The target was a DUF218 domain-containing protein from Caulobacteraceae, possibly a single domain of a longer chain, and the binder was an 82-residue helical minibinder.

Target sequence: MPNRLIVILGAAVRPDGRASPALIRRIDGGFRLAMAHPESLVFCSGGVGRYGPSEASIMAERLLAMGLAPERLVLDEASLDTLQTVVAAARFIRAEGLPGAIVCTDSYHTPRTRLCFAALGFSSLDGSVKAGPRHMGWPAWLRMRLREAPAIPYDGVLALTKRAGL

Starting binder sequence: SPADESVAILRELERLVGKPGEEKRINQLFVELRAARKKNLSQSTFQVAMMYFRTIKFYNIVENYEMARRDVKKLIAFLRAA

Computed backbone of the complex, before any changes:
């Protein structure tokens, strides 16, 4: 039976090229999902942000060091935002005949990501990692929640405009 | 050599990237590489080669042919060094 695609969304890379704490949380969460779903492919998504190397390559390196079999990996080093990741993953899901995605990102970001999948007509499950006030501090957490509020309807509408081109 | 046979499959793959209607042939090249090379590569080299191939297939699906061709060149270099 085909398994869902585990989609790990990128986060900041530090100036020294190491993963940020947010990126580490997402990678480690993705590894736990991969162990729980042994037949699922792991889609590492994220290009080069402010600092290289690409977020996807850093994900792959850490997942491999943790013992994930290389043949389970798909690297998307091209996507630079949530919608680009979701569109790329959706096209891969369709082409491979997979039932949908498991979304691996911080919990505050998951609603926007899942809305994008839904707007494209794709099923997704919540595979998020905790990113609450205790993990990132109240000011940072509130800023992320406030940023998400307007981005959700914007990305939802934009995803609908891309649905026909899938 | 076994690496040279893999390079021939990969050069065909490089030729087919970006050509409409070649998805079935690309999938067949994946099957051929997997079958022909499992006996001829170490397990770790084989698994890394399959990671590259799956990623190349992804880039072709999303029509990012620049990245697909980049990764074909990386895989060829990887197999020649292995």
């Amino acid at each position: 039976m085909p398994n869902r695609l585990i989609v790990i969304l990128g986060a900041a890379v530090r100036p020294d090229g190491r993963a940020s704490p947010a990126l580490i949380r997402r990678i480690d969460g993705g590894f736990r999902l991969a162990m729980a779903h042994p037949e699922s492919l792991v889609f590492c998504s994220g290009g080069v942000g402010r600092y290289g190397p690409s977020e996807a390559s850093i994900m792959a390196e850490r997942l491999l060091a943790m013992g994930l079999a290389p043949e389970r990996l798909v690297l998307d080093e091209a996507s630079l935002d949530t919608l680009q990741t979701v569109v790329a993953a959706a096209r891969f899901i369709r082409a491979e005949g997979l039932p949908g995605a498991i979304v691996c990102t911080d919990s505050y970001h998951t609603p926007r990501t899942r809305l994008c999948f839904a707007a494209l007509g794709f099923s997704s499950l919540d595979g998020s990692v905790k990113a609450g006030p205790r993990h990132m501090g109240w000011p940072a957490w509130l800023r992320m929640r406030l940023r998400e509020a307007p981005a959700i309807p914007y990305d939802g509408v934009l995803a609908l405009t891309k649905r026909a081109g899938l | 050599s076994p690496a040279d046979e893999s390079v021939a499959i990969l050069r065909e793959l490089e030729r087919l990237v970006g050509k409409p209607g070649e998805e079935k042939r690309i999938n067949q090249l994946f099957v051929e590489l997997r079958a022909a090379r499992k006996k001829n590569l170490s397990q770790s080299t084989f698994q890394v080669a399959m990671m590259y191939f799956r990623t190349i297939k992804f880039y072709n699906i999303v029509e990012n042919y620049e990245m697909a061709r980049r990764d074909v060149k990386k895989l060829i270099a990887f197999l020649r060094a292995a």

The site on the target combined strand residues (Phe43 and Leu73 to Asp76), helical residues (notably Pro70, Glu71, Ala88, Arg91, Phe92, Ala95 and Glu96) and loop residues such as Leu41 and Glu77. The binder met it mainly with its third helix. All structures and binding outcomes described here were computed rather than measured. Each mutant was made from, and compared with, the best design so far, called the parent.

## Mutant 1: Ser44→Ala/Phe53→Tyr

The model suggested that Ser44→Ala/Phe53→Tyr left affinity for the target higher than before. Both positions lay in the binder's third helix, but neither made steady contact with the target before or after. Alanine generally favors a helix more than serine does, although the contacts did not explain the gain. This mutant became the parent.

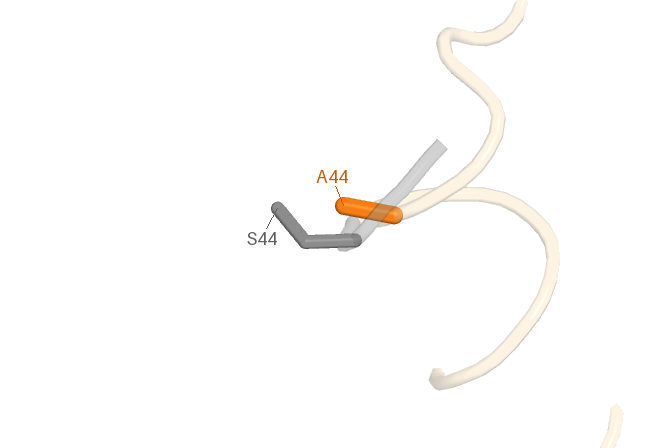
Ser44→Ala, with the old side chain gray and the new one orange; target residues, blue in these close-ups, are too distant to appear here. The close-ups each come from a single predicted structure, whose polar contacts are dashed; the text follows the consensus of the predictions, so the two can differ.

## Mutant 2: Phe46→Tyr/Glu63→Asp

The Phe46→Tyr/Glu63→Asp variant was predicted to be about as able to bind as the parent, which was retained. Either ring at binder position 46 only grazed the target's Glu71. In the loop after the third helix, the shorter Asp63 kept the salt bridge to the target's Arg91, suggesting that either acid could serve.

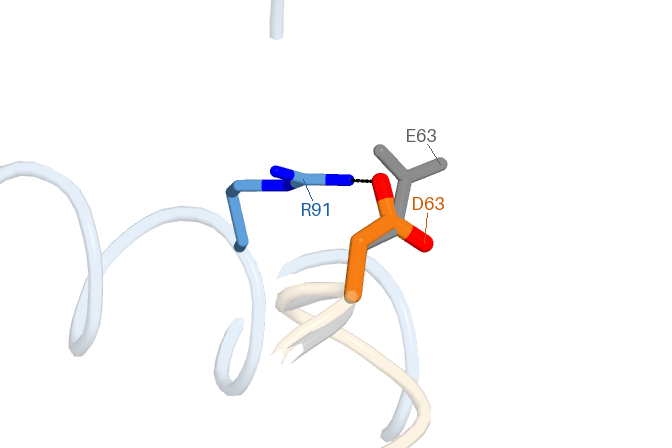
Glu63→Asp beside the target's Arg91.

## Mutant 3: Gln47→Arg/Arg70→Asn

Computed affinity following Gln47→Arg/Arg70→Asn turned out lower, and the pair was dropped. Arg47 preserved the glutamine's contacts with the target's Pro70 and Glu71 and added a salt bridge to Glu71. In the binder's fourth helix, however, neutral Asn70 lost the salt bridge to the target's Glu77, which paired with the binder's Lys74 instead. The new ion pairs apparently did not make up for the old one.

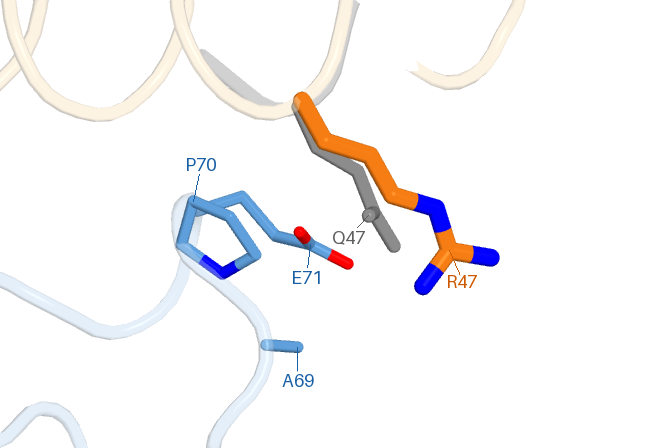
Gln47→Arg with the target's Ala69, Pro70 and Glu71.

## Mutant 4: Phe58→Val/Glu63→Asp

The model indicated that Phe58→Val/Glu63→Asp weakened binding, so the parent stood. Phe58, in the third helix, had nestled among the target's Phe43, Val74, Asp76, Ala88 and Phe92; the smaller valine reached only the phenylalanines. Asp63 now scarcely met the target's Arg91, and the binder's Tyr59 lost its hydrogen bond to the target's Leu75 backbone. Since Asp63 had been tolerated earlier, the missing ring was the likelier cause.

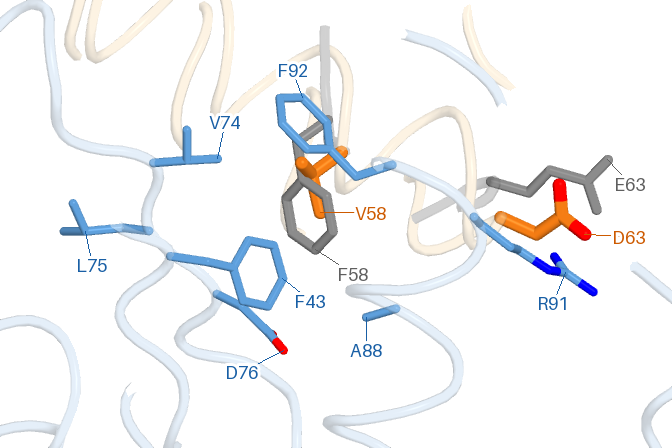
Phe58→Val/Glu63→Asp with target residues including Phe43, Val74, Arg91 and Phe92.

## Mutant 5: Lys57→His/Arg70→Tyr

The Lys57→His/Arg70→Tyr variant was expected to bind less well and was set aside. Histidine, usually uncharged, replaced the binder's salt bridge to the target's Glu96 with a hydrogen bond, while Tyr70 lost hold of the target's Glu77. Removing positive charge opposite these acids was a plausible cause, though the mutations could not be weighed separately.

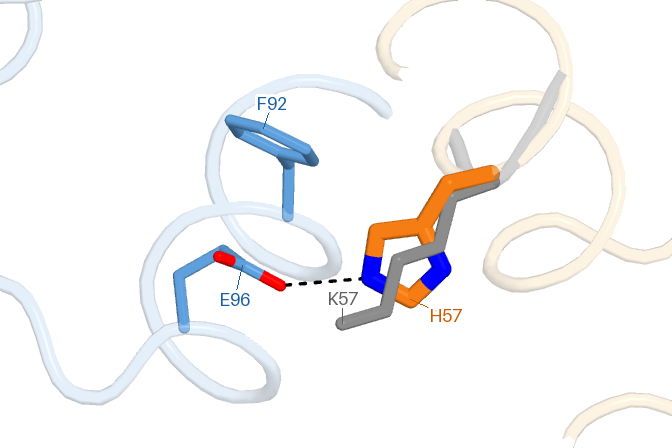
Lys57→His near the target's Phe92 and Glu96.

## Mutant 6: Arg54→Asn/Ile61→Val

Predicted affinity following Arg54→Asn/Ile61→Val was essentially unchanged, and the parent was kept. Arg54, in the third helix, had lain against the target's Leu41 and Val74 and hydrogen-bonded to the Glu71 backbone. Asparagine gave up that packing but bonded to the backbone of both Glu71 and Leu73. The smaller Val61 lost contact with the target's Phe92 and the backbone hydrogen bond to Arg91, and the binder's Glu63 lost its salt bridge. Gains and losses may have cancelled.

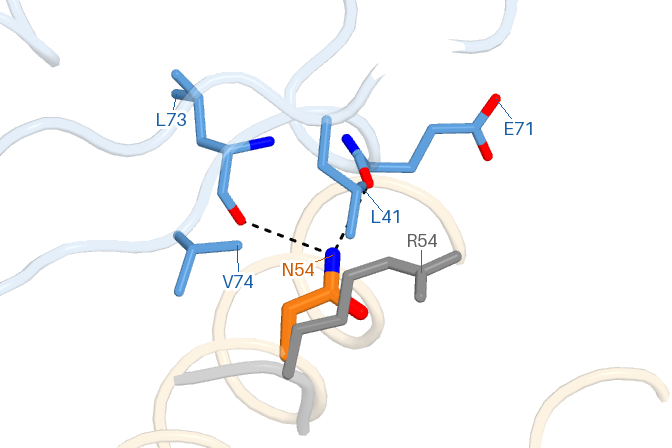
Arg54→Asn with the target's Leu41, Glu71, Leu73 and Val74.

## Mutant 7: Arg54→Lys/Arg70→Lys

The model suggested that Arg54→Lys/Arg70→Lys left affinity lower than before, and neither mutation was kept. Lys54 still rested on the target's Leu41 and Val74 but lacked the hydrogen bond to the Glu71 backbone, and Lys70 did not sustain the bridge to the target's Glu77. Charge alone seemed insufficient, perhaps because lysine lacks the reach and broad hydrogen-bonding group of arginine.

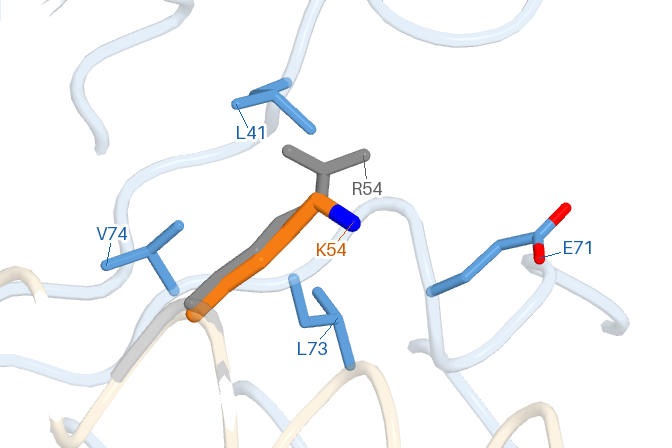
Arg54→Lys with the target's Leu41, Glu71, Leu73 and Val74.

## Mutant 8: Arg80→Glu

The Arg80→Glu variant was predicted to be better able to bind, and it became the parent. This lone mutation reversed a charge near the end of the binder's fourth helix. Neither side chain touched the target steadily, so the contacts offered no explanation.

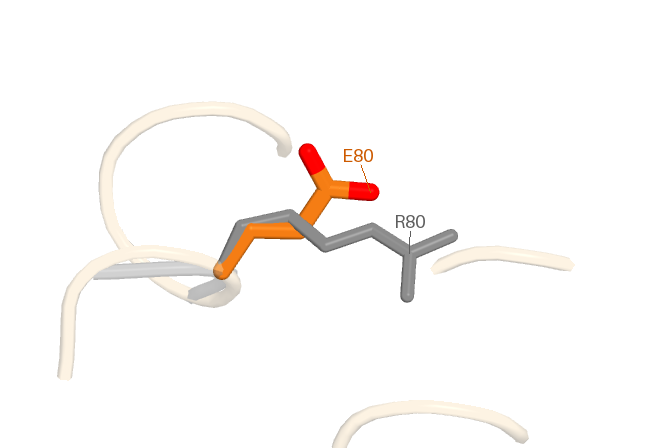
Arg80→Glu, with no target residue near enough to draw.

## Mutant 9: Arg54→Gln/Phe58→Ile

Modelled affinity following Arg54→Gln/Phe58→Ile turned out far lower, and the mutant was discarded. The parent's Arg54 and Phe58 had flanked the target's Val74, but the mutant could not be placed on the target with confidence, leaving its contacts unknown. Loss of the aromatic ring may have mattered, as with valine, although Gln54 could also have contributed.

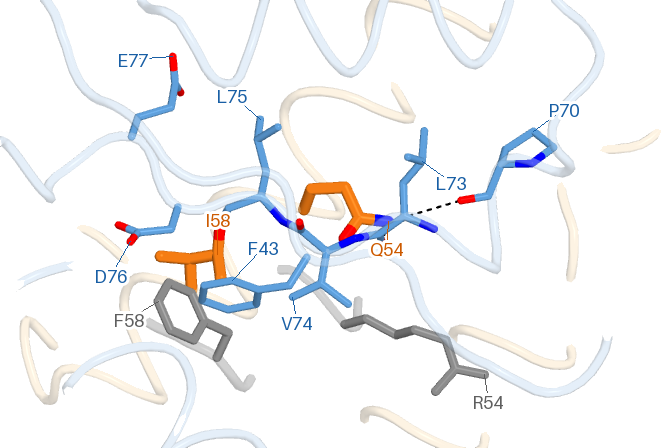
Arg54→Gln/Phe58→Ile with target residues including Phe43, Leu73, Val74 and Leu75.

## Mutant 10: Asn27→Asp/Glu66→Lys

The model left affinity about where it was after Asn27→Asp/Glu66→Lys, and the parent remained. These charge changes, in the binder's second and fourth helices respectively, involved no lasting target contact before or after.

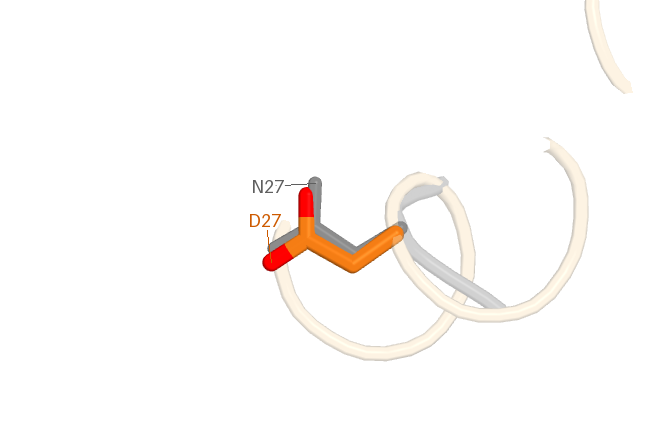
Asn27→Asp, with no target residue within drawing distance.

## Mutant 11: Arg37→Met/Arg54→Asn

The Arg37→Met/Arg54→Asn variant was expected to bind better and became the parent. Position 37, in the binder's second helix, made no steady target contact with either side chain. Asn54 again hydrogen-bonded to the target's backbone at Glu71 and Leu73, this time also retaining contact with Val74, although the binder's Gln47 ceased to pack against Glu71. A short amide is well suited to exposed backbone, and here Ile61 was intact, but a contribution from Met37 could not be excluded.

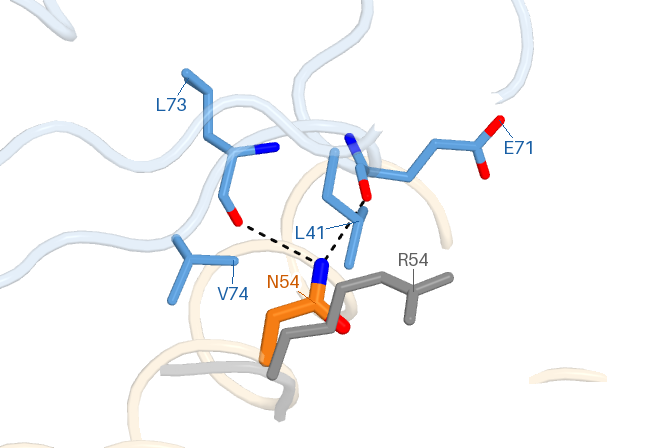
Arg54→Asn among the target's Leu41, Glu71, Leu73 and Val74.

## Mutant 12: Thr55→Leu/Glu63→Trp

Computed affinity following Thr55→Leu/Glu63→Trp fell sharply, and the pair was rejected. Leu55, in the third helix, still touched the target's Leu75 but had no hydroxyl to bond with its backbone. Trp63 leaned on the target's Arg91 in place of the salt bridge. The binder's Val48 and Met51 also lost packing, and Ile61 its backbone hydrogen bond. Hydrophobic bulk appeared a poor substitute for these polar pairings.

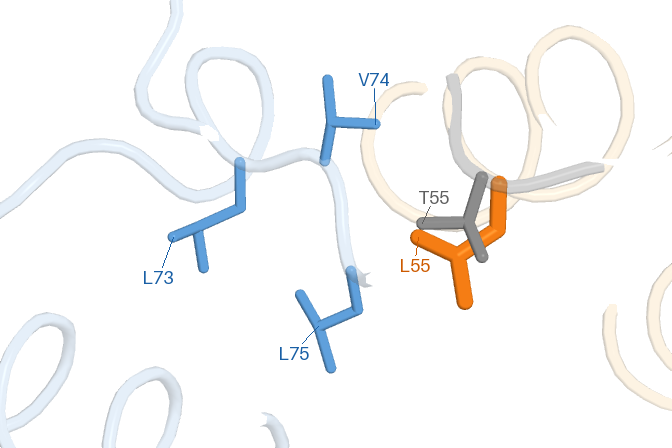
Thr55→Leu beside the target's Leu73, Val74 and Leu75.

## Mutant 13: Phe58→Tyr/Tyr59→Lys

The model suggested that Phe58→Tyr/Tyr59→Lys left affinity far lower, so the parent stayed. Tyr58 preserved the ring's packing, added contact with the target's Leu75 and hydrogen-bonded to Asp76. Lys59, however, only brushed the target's Leu75 and Glu77, whose backbone the tyrosine had hydrogen-bonded. That loss was the more evident explanation, though a cost of burying the new hydroxyl remained possible.

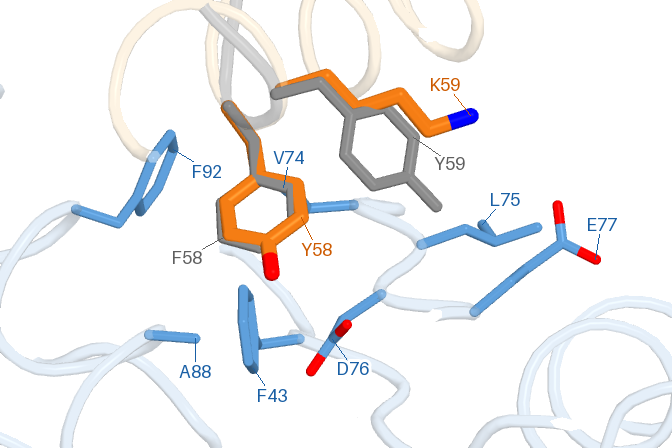
Phe58→Tyr/Tyr59→Lys with target residues including Phe43, Leu75, Asp76, Glu77 and Phe92.

## Mutant 14: Tyr59→Arg/Ile61→Phe

The Tyr59→Arg/Ile61→Phe variant was predicted to be much less able to bind and was not kept. Arg59 exchanged the tyrosine's backbone hydrogen bonds for a salt bridge to the target's Glu77. Phe61 kept contact with the target's Phe92 and Ala95 but lost Arg91, as did the binder's Glu63, while Val62 parted from the target's Ala88. The larger ring may have unseated this end of the helix.

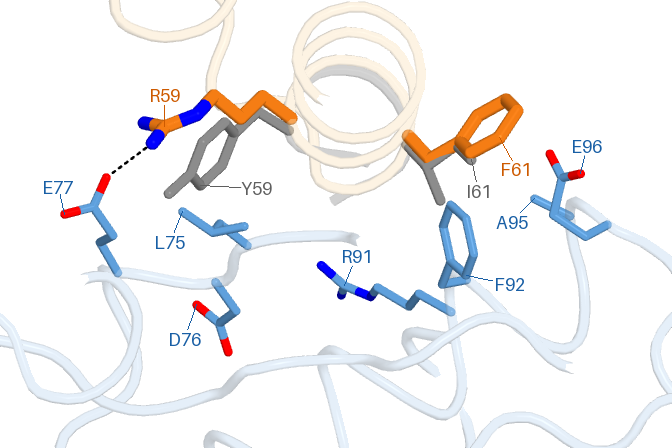
Tyr59→Arg/Ile61→Phe with target residues including Glu77, Arg91, Phe92 and Ala95.

## Mutant 15: Tyr59→Val/Ile61→Met

Predicted affinity following Tyr59→Val/Ile61→Met turned out lower, and the parent was retained. Val59, unable to hydrogen-bond through its side chain, merely skimmed the target's Leu75, and Met61 held Phe92 and Ala95 but lost Arg91. The binder's Asn54 also lost its bond to the target's Leu73. Modest new packing by the binder's Gln47 and Phe58 apparently did not compensate.

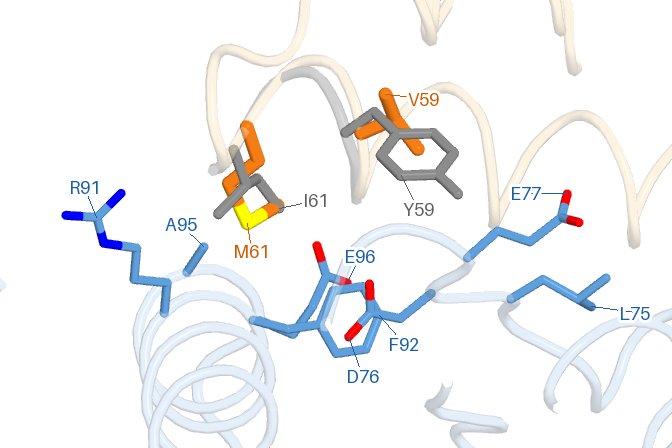
Tyr59→Val/Ile61→Met with target residues including Leu75, Glu77, Arg91 and Phe92.

## What the target asked of a binder

The best design was mutant 11, which carried Arg37→Met/Ser44→Ala/Phe53→Tyr/Arg54→Asn/Arg80→Glu and was predicted to bind far better than the starting binder. Only Asn54 among these touched the target steadily, so the contacts left much of the gain unexplained.

Final binder sequence: SPADESVAILRELERLVGKPGEEKRINQLFVELRAAMKKNLSQATFQVAMMYYNTIKFYNIVENYEMARRDVKKLIAFLEAA

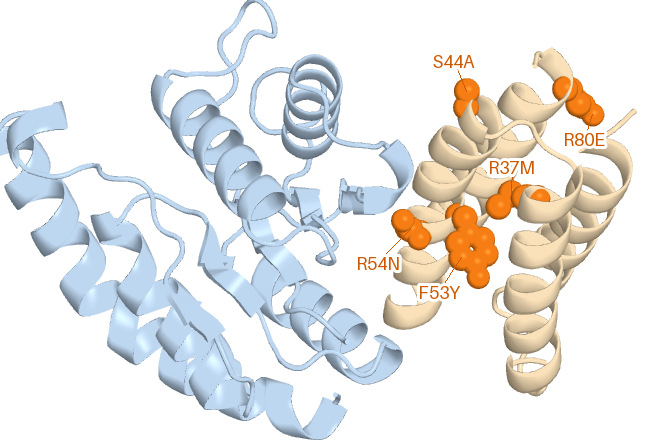
The final complex, with the target pale blue, the binder pale orange and the side chains that differ from the start as orange spheres.

The predictions favored a helix that hydrogen-bonded to the target's backbone from Glu71 to Glu77, using a short amide at binder position 54 and the hydroxyls of Thr55 and Tyr59. They favored phenylalanine at 58, against the target's Phe43 and Phe92, and isoleucine at 61, against its Arg91, Phe92 and Ala95, with the binder's Val48, Met51 and Val62 extending the nonpolar face. Around this core they favored complementary charges: lysine at 57 for the target's Glu96, an acid at 63 for its Arg91, and arginine at 70 for its Glu77.

Since these positions were changed only in pairs, their individual roles remained inferences. With that caution, the predictions argued against aliphatic residues at 58, replacing Tyr59 or Arg70, and trading polar pairings for hydrophobic bulk. A new salt bridge was no assurance of better predicted binding when established contacts were lost alongside it.